Scientist: How does a small helical binder cover an oily protein surface while satisfying the polar groups around it? The target is a PAP fibrillin from Leptolyngbyales: MNLNIEIRENLKQDLLNRTTTLGQQALLPTEKSELDGIVQQLEALNPTPLPLTPENRSLLLGDWKLLYASNGTVITRRLPGGIIIHAIWQTLSAAGEAALSATGNSEGIVASNGAELELPLLGRVQLQAQGHWQWQGKTQTATVAFDAFSLQATGLFQQAHWELPALHIPVLEGLRREAAWQTSYLDLDLRIGRGATGNLFVFARSPLPSISSQCHPGNTVI

The starting binder has 86 residues: MEKIIVELAAVLLNFIAFFSENPEFAKAAEKVLDKLQKEVGSSSSSSDDDDDDDDDDDYEKIFEKFEKLFEKIMKELEKLLDEEEK

Backbone model:
Amino acid sequence: MNLNIEIRENLKQDLLNRTTTLGQQALLPTEKSELDGIVQQLEALNPTPLPLTPENRSLLLGDWKLLYASNGTVITRRLPGGIIIHAIWQTLSAAGEAALSATGNSEGIVASNGAELELPLLGRVQLQAQGHWQWQGKTQTATVAFDAFSLQATGLFQQAHWELPALHIPVLEGLRREAAWQTSYLDLDLRIGRGATGNLFVFARSPLPSISSQCHPGNTVI
Amino acid sequence: MEKIIVELAAVLLNFIAFFSENPEFAKAAEKVLDKLQKEVGSSSSSSDDDDDDDDDDDYEKIFEKFEKLFEKIMKELEKLLDEEEK
């Protein structure tokens, strides 16, 4: 019992140190990473095998900073040069209808995915993609669909008065495509997810995904 | 400027595809990204941009043009995804 806890904590520390050293490259890997082996070992020591149950809801919900994504898709490699990724995060909250659900079924989670980027000619922008998680029964896997996207310029040439209103783009019905998302590891500080394409996502709990709350962008928040 | 608008659209599309975890969406997004990058590479009207004041005053206009471009991108994605359902 104590040995498994110690092994898990050593693996978490190793993962955090490696993602900190890689910085932005942990979010845009071009090849298979040795981090995947550490992630697999953590998943084998998962203390929360049923993360979507009501008793684990308070552990699951919250603000999560993305530390690592194993996605080697061509899409992530096509970002223009000179872009800085300040942060990528995911905020999980109870569906807004938790008390208002007419079905008496408040088993949904709202997932707000965000990123703060620095573009060389435009300045700071914030991206958001809001979606929903749904599931049935006792499972690690939710179905995810997107509802809306947004884009906001938040710091044009470091001039606060150049902040523009958020542009909101509703997702057309023909673009609502559901995908599976497995929560394969969950504890107080760390969450690992596996997407339908095989992508691994490692999140650390963060106090707030706002731009000003990232006062230690090179440090892991745990 | 047209290049900045295309780059911003590519960034947003890449962000969406990154979290979608839908293989069909990712494939369609890759096709649209390829078209956008080719359009930037083929568009060369550099002889017309002698003044720089448009660059300084156009940040709000950049977002307005981006909105129109991104709506077209989303409709193109919808068409590609409908074709993949066959």
């Amino acid at each position: 019992m104590n040995l498994n806890i110690e092994i898990r904590e050593n693996l978490k520390q190793d993962l955090l140190n490696r993602t900190t050293t890689l910085g932005q490259q942990a979010l845009l890997p071009t090849e298979k990473s040795e981090l995947d082996g550490i992630v697999q070992q953590l998943e084998a020591l998962n203390p929360t095998p049923l993360p979507l149950t009501p008793e684990n809801r308070s552990l699951l919900l919250g603000d999560w900073k993305l530390l690592y994504a194993s996605n080697g898709t061509v899409i992530t490699r096509r970002l223009p040069g000179g872009i800085i990724i300040h942060a990528i995060w995911q905020t999980l909250s109870a569906a807004g209808e938790a008390a208002l659900s007419a079905t008496g079924n408040s088993e949904g989670i709202v997932a707000s995915n965000g990123a703060e980027l620095e573009l060389p000619l435009l300045g700071r922008v914030q991206l958001q993609a809001q979606g929903h998680w749904q599931w049935q029964g006792k499972t690690q896997t939710a179905t995810v669909a997107f509802d809306a996207f947004s884009l906001q310029a938040t710091g044009l040439f470091q001039q606060a008065h150049w902040e523009l209103p958020a542009l909101h783009i509703p997702v057309l019905e023909g673009l609502r495509r559901e995908a599976a998302w497995q929560t394969s590891y969950l504890d107080l500080d760390l969450r690992i997810g596996r997407g339908a394409t095989g992508n691994l996502f490692v999140f650390a709990r963060s106090p707030l995904p706002s731009i000003s709350s990232q006062c230690h962008p090179g440090n892991t928040v745990i | 400027m047209e290049k900045i608008i295309v780059e911003l659209a590519a960034v947003l599309l890449n962000f969406i595809a990154f979290f979608s975890e839908n293989p069909e969406f990712a494939k369609a997004a890759e096709k649209v990204l390829d078209k956008l990058q080719k359009e930037v590479g083929s568009s060369s009207s550099s002889s017309d941009d002698d003044d720089d004041d448009d660059d300084d005053d156009d940040y709000e206009k950049i977002f307005e043009k981006f909105e129109k471009l991104f709506e077209k991108i989303m409709k193109e994605l919808e068409k590609l995804l409908d074709e993949e359902e066959k």

Colleague: Every outcome here is computed from a predicted structure, and none is measured. The mutated residues are the binder's, and their contacts are the target's.

Scientist: The first candidate changes phenylalanine 19 to tryptophan and tyrosine 59 to methionine. Phe19 touches target Ile88, Asn113 and Phe146; Tyr59 touches Leu156, Phe157 and Trp162. Does this favour binding?

Colleague: The prediction favours it, making this the working design. Trp19 additionally reaches Phe203, perhaps filling spare room, while Met59 meets Leu156 and Leu164. Either could be responsible.

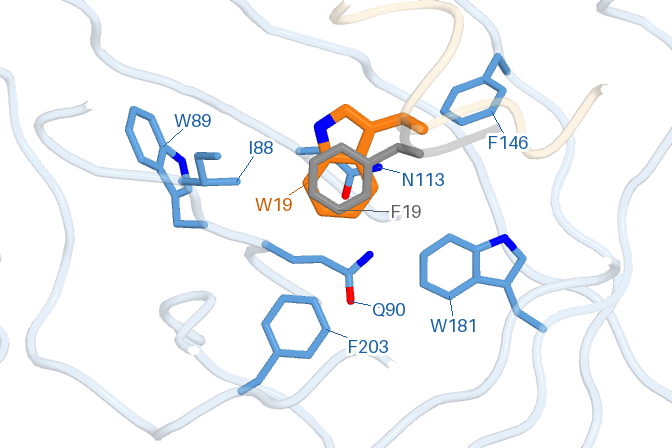
Phenylalanine 19 to tryptophan near Ile88, Phe146 and Phe203, with the old side chain gray, the new orange and target residues blue. These views use one predicted model apiece and draw its polar contacts as dashes; only those that persist from model to model count as bonds in the text.

Scientist: Would asparagine 14 to phenylalanine, tryptophan 19 to aspartate and glutamine 37 to tyrosine loosen the hold? Asn14 hydrogen-bonds to target Thr76 and nearby backbone, Trp19 has those hydrophobic neighbours, and Gln37 touches Arg78.

Colleague: Yes, the predicted hold loosens drastically, and no reliable arrangement emerges. Burying aspartate's charge is one plausible cause.

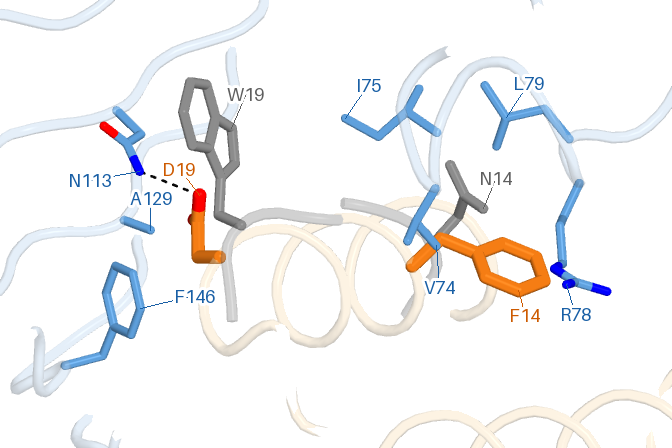
Tryptophan 19 to aspartate and asparagine 14 to phenylalanine, with target Ile75, Leu79 and Phe146.

Scientist: What do alanine 26 to arginine, aspartate 56 to glutamate and aspartate 58 to glycine do to the complex? Ala26 grazes target Ile75; the aspartates lack lasting contacts.

Colleague: They strengthen it in the model and are kept. Only Arg26 engages the target, hydrogen-bonding to Thr197, so its reach may matter.

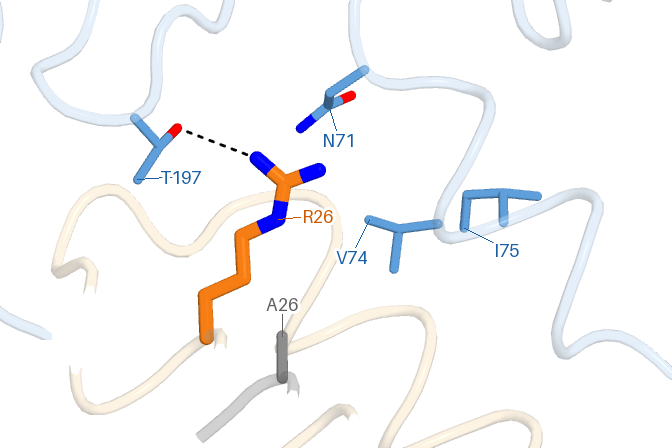
Alanine 26 to arginine, with target Ile75 and Thr197.

Scientist: Do phenylalanine 18 to tyrosine, phenylalanine 25 to isoleucine and aspartate 55 to serine favour binding? Phe18 nestles among target Leu66, Ala69, Ile75, Ile88 and Phe201, Phe25 touches Arg177, and Asp55 brushes Trp162.

Colleague: They strongly disfavour predicted binding. Tyr18 keeps only Phe201 of those partners, Ile25 adds Leu175, and Ser55 meets Trp162. The cause remains unresolved.

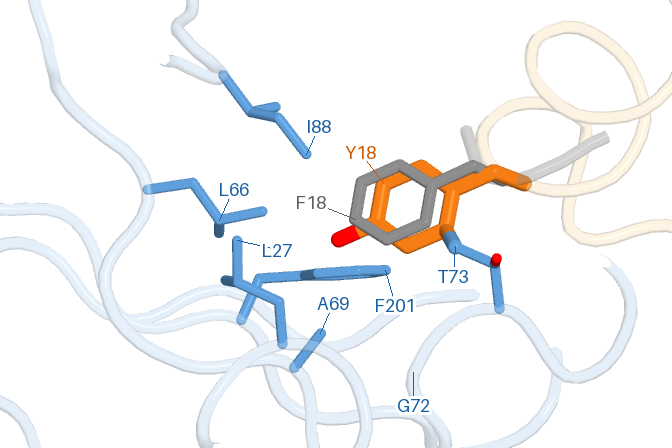
Phenylalanine 18 to tyrosine, with target Leu66, Gly72 and Phe201.

Scientist: Would glutamate 21 to valine, arginine 26 to lysine and methionine 74 to tyrosine loosen the hold? Glu21 hydrogen-bonds to target Thr197 and Asn199, Arg26 to Thr197, and Met74 touches Leu175.

Colleague: Yes, the modelled hold loosens. Tyr74 finds Pro170's backbone, but Val21 and Lys26 make no hydrogen bonds, possibly leaving that polar patch underserved.

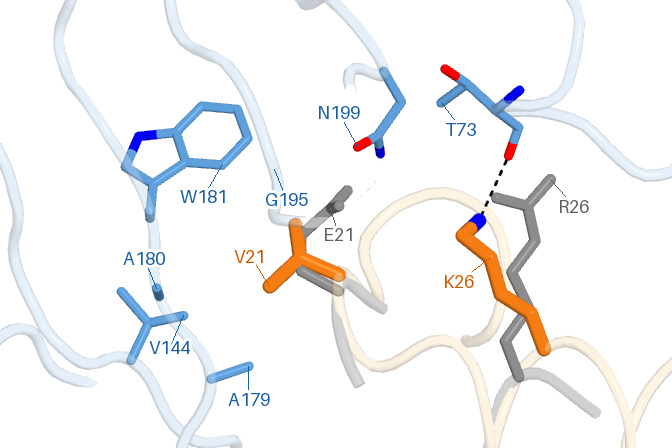
Glutamate 21 to valine and arginine 26 to lysine, with target Trp181 and Asn199.

Scientist: What about asparagine 14 to serine, alongside phenylalanine 18 to tyrosine and aspartate 55 to serine again? Asn14 touches target Leu79 and bonds to Ile75's backbone.

Colleague: Predicted strength shows no notable change, so the working design stays. Ser14 retains only Leu79, while Tyr18 keeps its pocket and hydrogen-bonds to Leu27's backbone. That casts suspicion on Ile25 for the earlier loss.

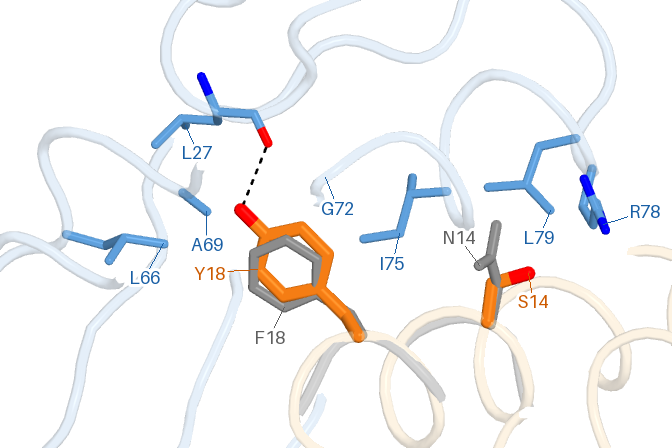
Phenylalanine 18 to tyrosine and asparagine 14 to serine, with target Leu27, Ile75 and Leu79.

Scientist: Do leucine 12 to phenylalanine, aspartate 54 to asparagine, phenylalanine 70 to methionine and aspartate 82 to leucine favour binding? Leu12 touches target Leu127 and Leu151, Phe70 touches Ile169, and neither aspartate makes persistent contact.

Colleague: They favour it computationally, and all carry forward. Phe12 adds Phe149 and Ile169, while Met70 moves to Leu167. The ring may fill this greasy hollow better.

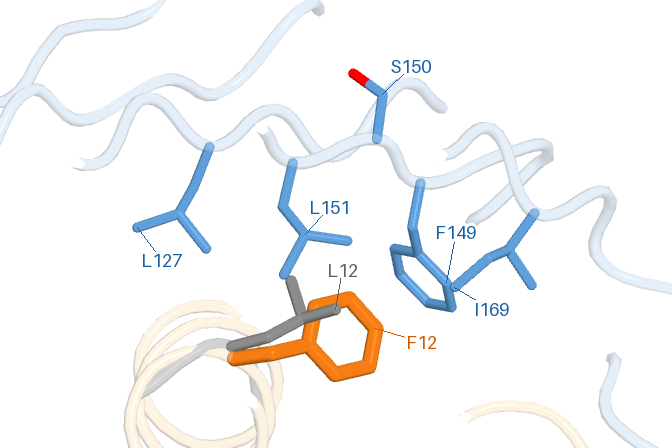
Leucine 12 to phenylalanine, with target Leu127, Phe149 and Ile169.

Scientist: Would phenylalanine 18 to glutamate, methionine 70 to glutamine, leucine 81 to glutamate and leucine 82 to phenylalanine loosen the hold? Phe18 occupies its pocket, Met70 touches target Leu167, Leu81 contacts Leu175 and Arg177, and Leu82 skims Arg177.

Colleague: Yes, sharply in the prediction, and the binder shifts. Glu18 leaves the pocket for a salt bridge with Arg78. Gln70 and Glu81 find backbone hydrogen bonds, which apparently cannot repay the lost hydrophobic burial.

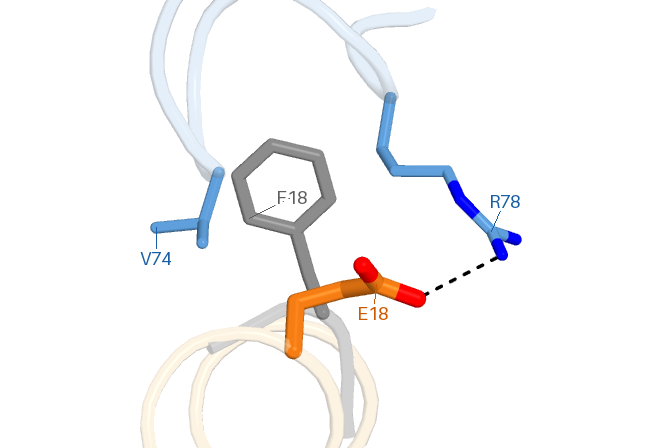
Phenylalanine 18 to glutamate near target Val74 and Arg78, with the old binder overlaid on the new pose.

Scientist: What do phenylalanine 12 to valine and glutamate 21 to arginine do? Phe12 fills its hollow, and Glu21 bonds to target Thr197 and Asn199.

Colleague: They weaken the modelled complex. Val12 reaches only Ile169, probably leaving a gap, and Arg21 rests against Trp181, Asn199 and Phe201 without hydrogen bonding.

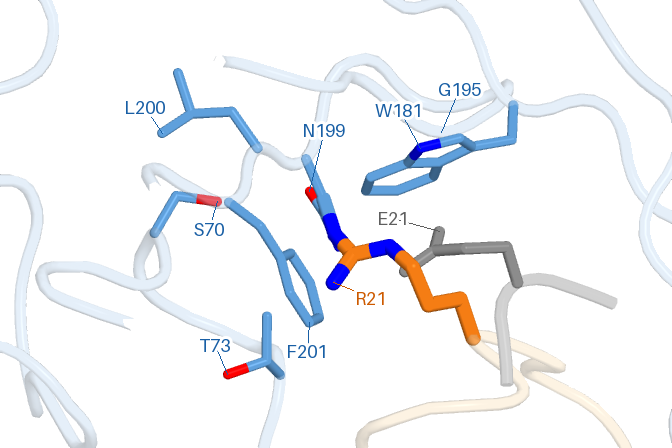
Glutamate 21 to arginine, with target Trp181, Asn199 and Phe201.

Scientist: Do leucine 8 to isoleucine, arginine 26 to asparagine and leucine 77 to threonine favour binding? Leu8 touches target Leu122, Val125, Leu151 and Ala153; Arg26 now only grazes the Thr197 area, and Leu77 brushes Leu175.

Colleague: The model disfavours them. Asn26 bonds to Arg77 and Thr77 meets Leu175, but Ile8 loses Leu122 and Ala153. Its earlier branching may fit poorly.

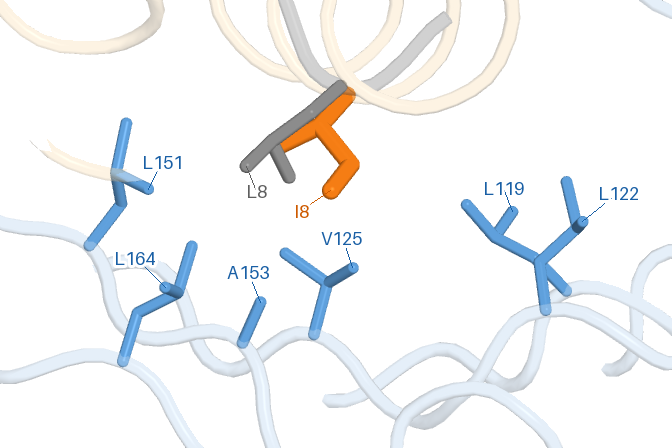
Leucine 8 to isoleucine, with target Leu122, Val125 and Leu151.

Scientist: Would phenylalanine 18 to tyrosine, glutamate 21 to glutamine and isoleucine 62 to leucine loosen the hold? Phe18 and Glu21 sit as before, and Ile62 skims target Leu164.

Colleague: No, the predicted hold tightens, giving a new working design. Tyr18 bonds to Leu27's backbone, Leu62 settles against Leu164, and Arg26 gains a bond to Asn199. Gln21 merely touches Trp181, so glutamate's hydrogen bonds seem dispensable. No single mutation can claim the gain.

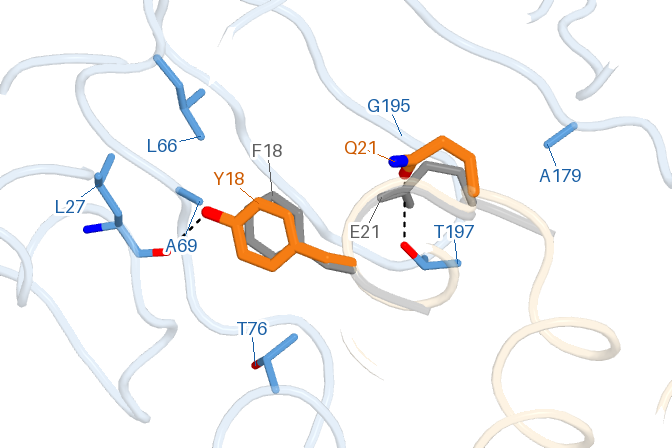
Phenylalanine 18 to tyrosine and glutamate 21 to glutamine, with target Leu27, Leu66 and Thr197.

Scientist: What do asparagine 22 to aspartate, phenylalanine 25 to isoleucine and glutamate 71 to isoleucine do? Asn22 bonds to target Glu178's backbone, Phe25 touches Phe146 and Arg177, and Glu71 has no regular partner.

Colleague: They greatly weaken the predicted complex. Asp22 trades its backbone bond for a salt bridge with Arg177, and Ile25 loses Phe146, again suggesting the ring matters.

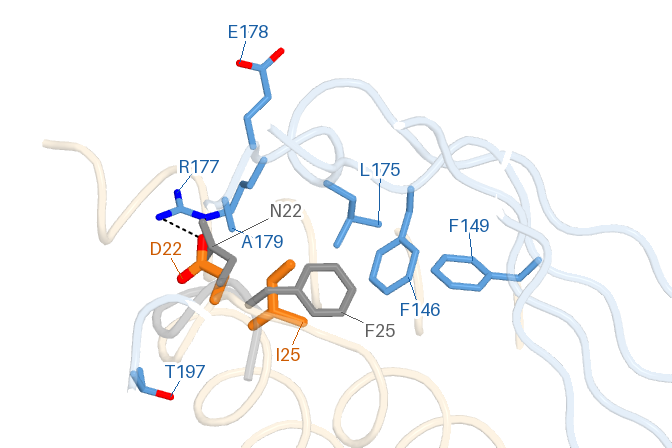
Asparagine 22 to aspartate and phenylalanine 25 to isoleucine, with target Phe146, Arg177 and Glu178.

Scientist: Do phenylalanine 12 to leucine, isoleucine 16 to leucine, arginine 26 to asparagine and aspartate 34 to glutamate favour binding? Phe12 fills its hollow, Ile16 touches target Phe149, Arg26 bonds to Thr197 and Asn199, and Asp34 pairs with Arg78.

Colleague: They heavily disfavour modelled binding. Leu16 and Glu34 preserve their contacts, but Leu12 keeps only Leu127 and Asn26 loses both bonds. Both probably fall short.

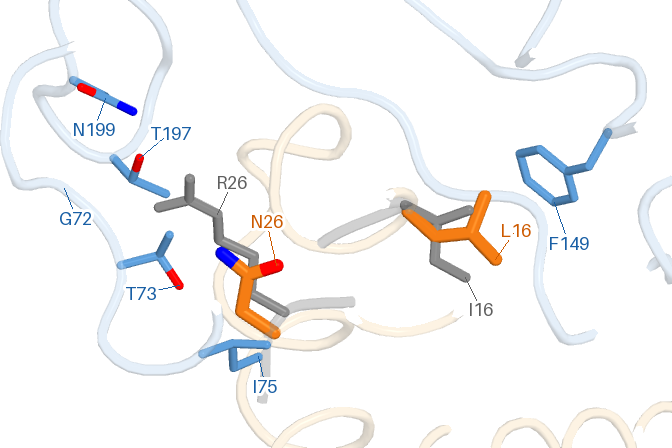
Arginine 26 to asparagine and isoleucine 16 to leucine, with target Phe149, Thr197 and Asn199.

Scientist: Would isoleucine 16 to valine, leucine 33 to glutamate, leucine 81 to arginine and leucine 82 to asparagine loosen the hold? The originals meet target Phe149, Arg78, Leu175 with Arg177, and, faintly, Arg177, respectively.

Colleague: Yes, severely: the prediction yields no trustworthy placement. Arg81 might repel target Arg177, though no contacts are available to check.

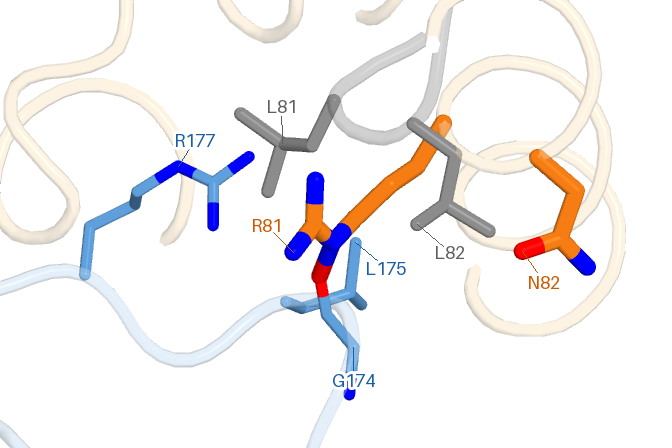
Leucine 81 to arginine and leucine 82 to asparagine, with target Leu175 and Arg177.

Scientist: What do asparagine 14 to serine, phenylalanine 25 to isoleucine and leucine 77 to valine do? Asn14 touches target Ile75 and Leu79, Phe25 touches Phe146 and Arg177, and Leu77 touches Leu175.

Colleague: They weaken the computed complex. Ser14 and Val77 keep their partners, while Ile25 again loses Phe146, making it the likeliest cause.

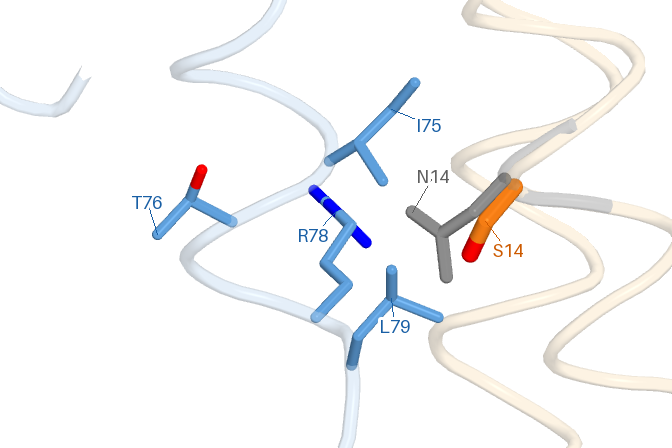
Asparagine 14 to serine, with target Ile75 and Leu79.

Scientist: Which design is best overall?

Colleague: The working design that combines Tyr18, Gln21 and Leu62. Its interface is confidently predicted, and it fares far better than the start: MEKIIVELAAVFLNFIAYWSQNPEFRKAAEKVLDKLQKEVGSSSSSSDDDDDDNDEDGMEKLFEKFEKLMEKIMKELEKLLLEEEK

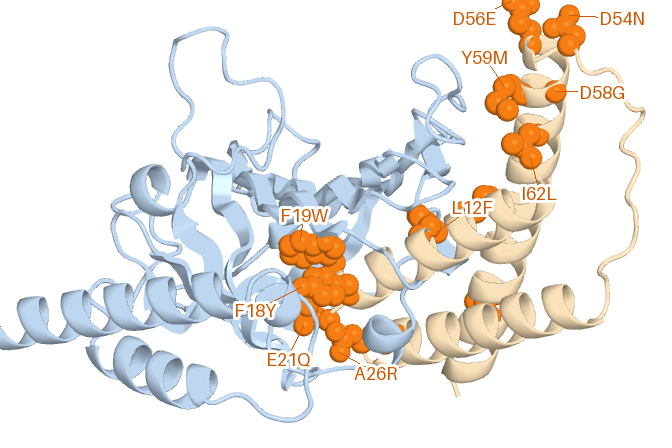
The final complex, target pale blue and binder pale orange, with side chains differing from the start as orange spheres.

Scientist: What does this target want?

Colleague: The predictions favour a broad hydrophobic face. On the binder, that means leucine at 8 and aromatics at 12, 15, 18, 19 and 25, covering target Leu127, Phe149, Leu66, Ile88 and Phe146, with nonpolar support from 62, 70, 74 and 81. Around it, they favour Arg26 reaching target Thr197 and Asn199, Asn22 bonding to backbone, and Asp34 pairing with Arg78. They argue against charges at 18, 19 or 81, smaller side chains at 12, 25 or 26, and trading burial for salt bridges. Since mutations come in groups, each preference remains an inference.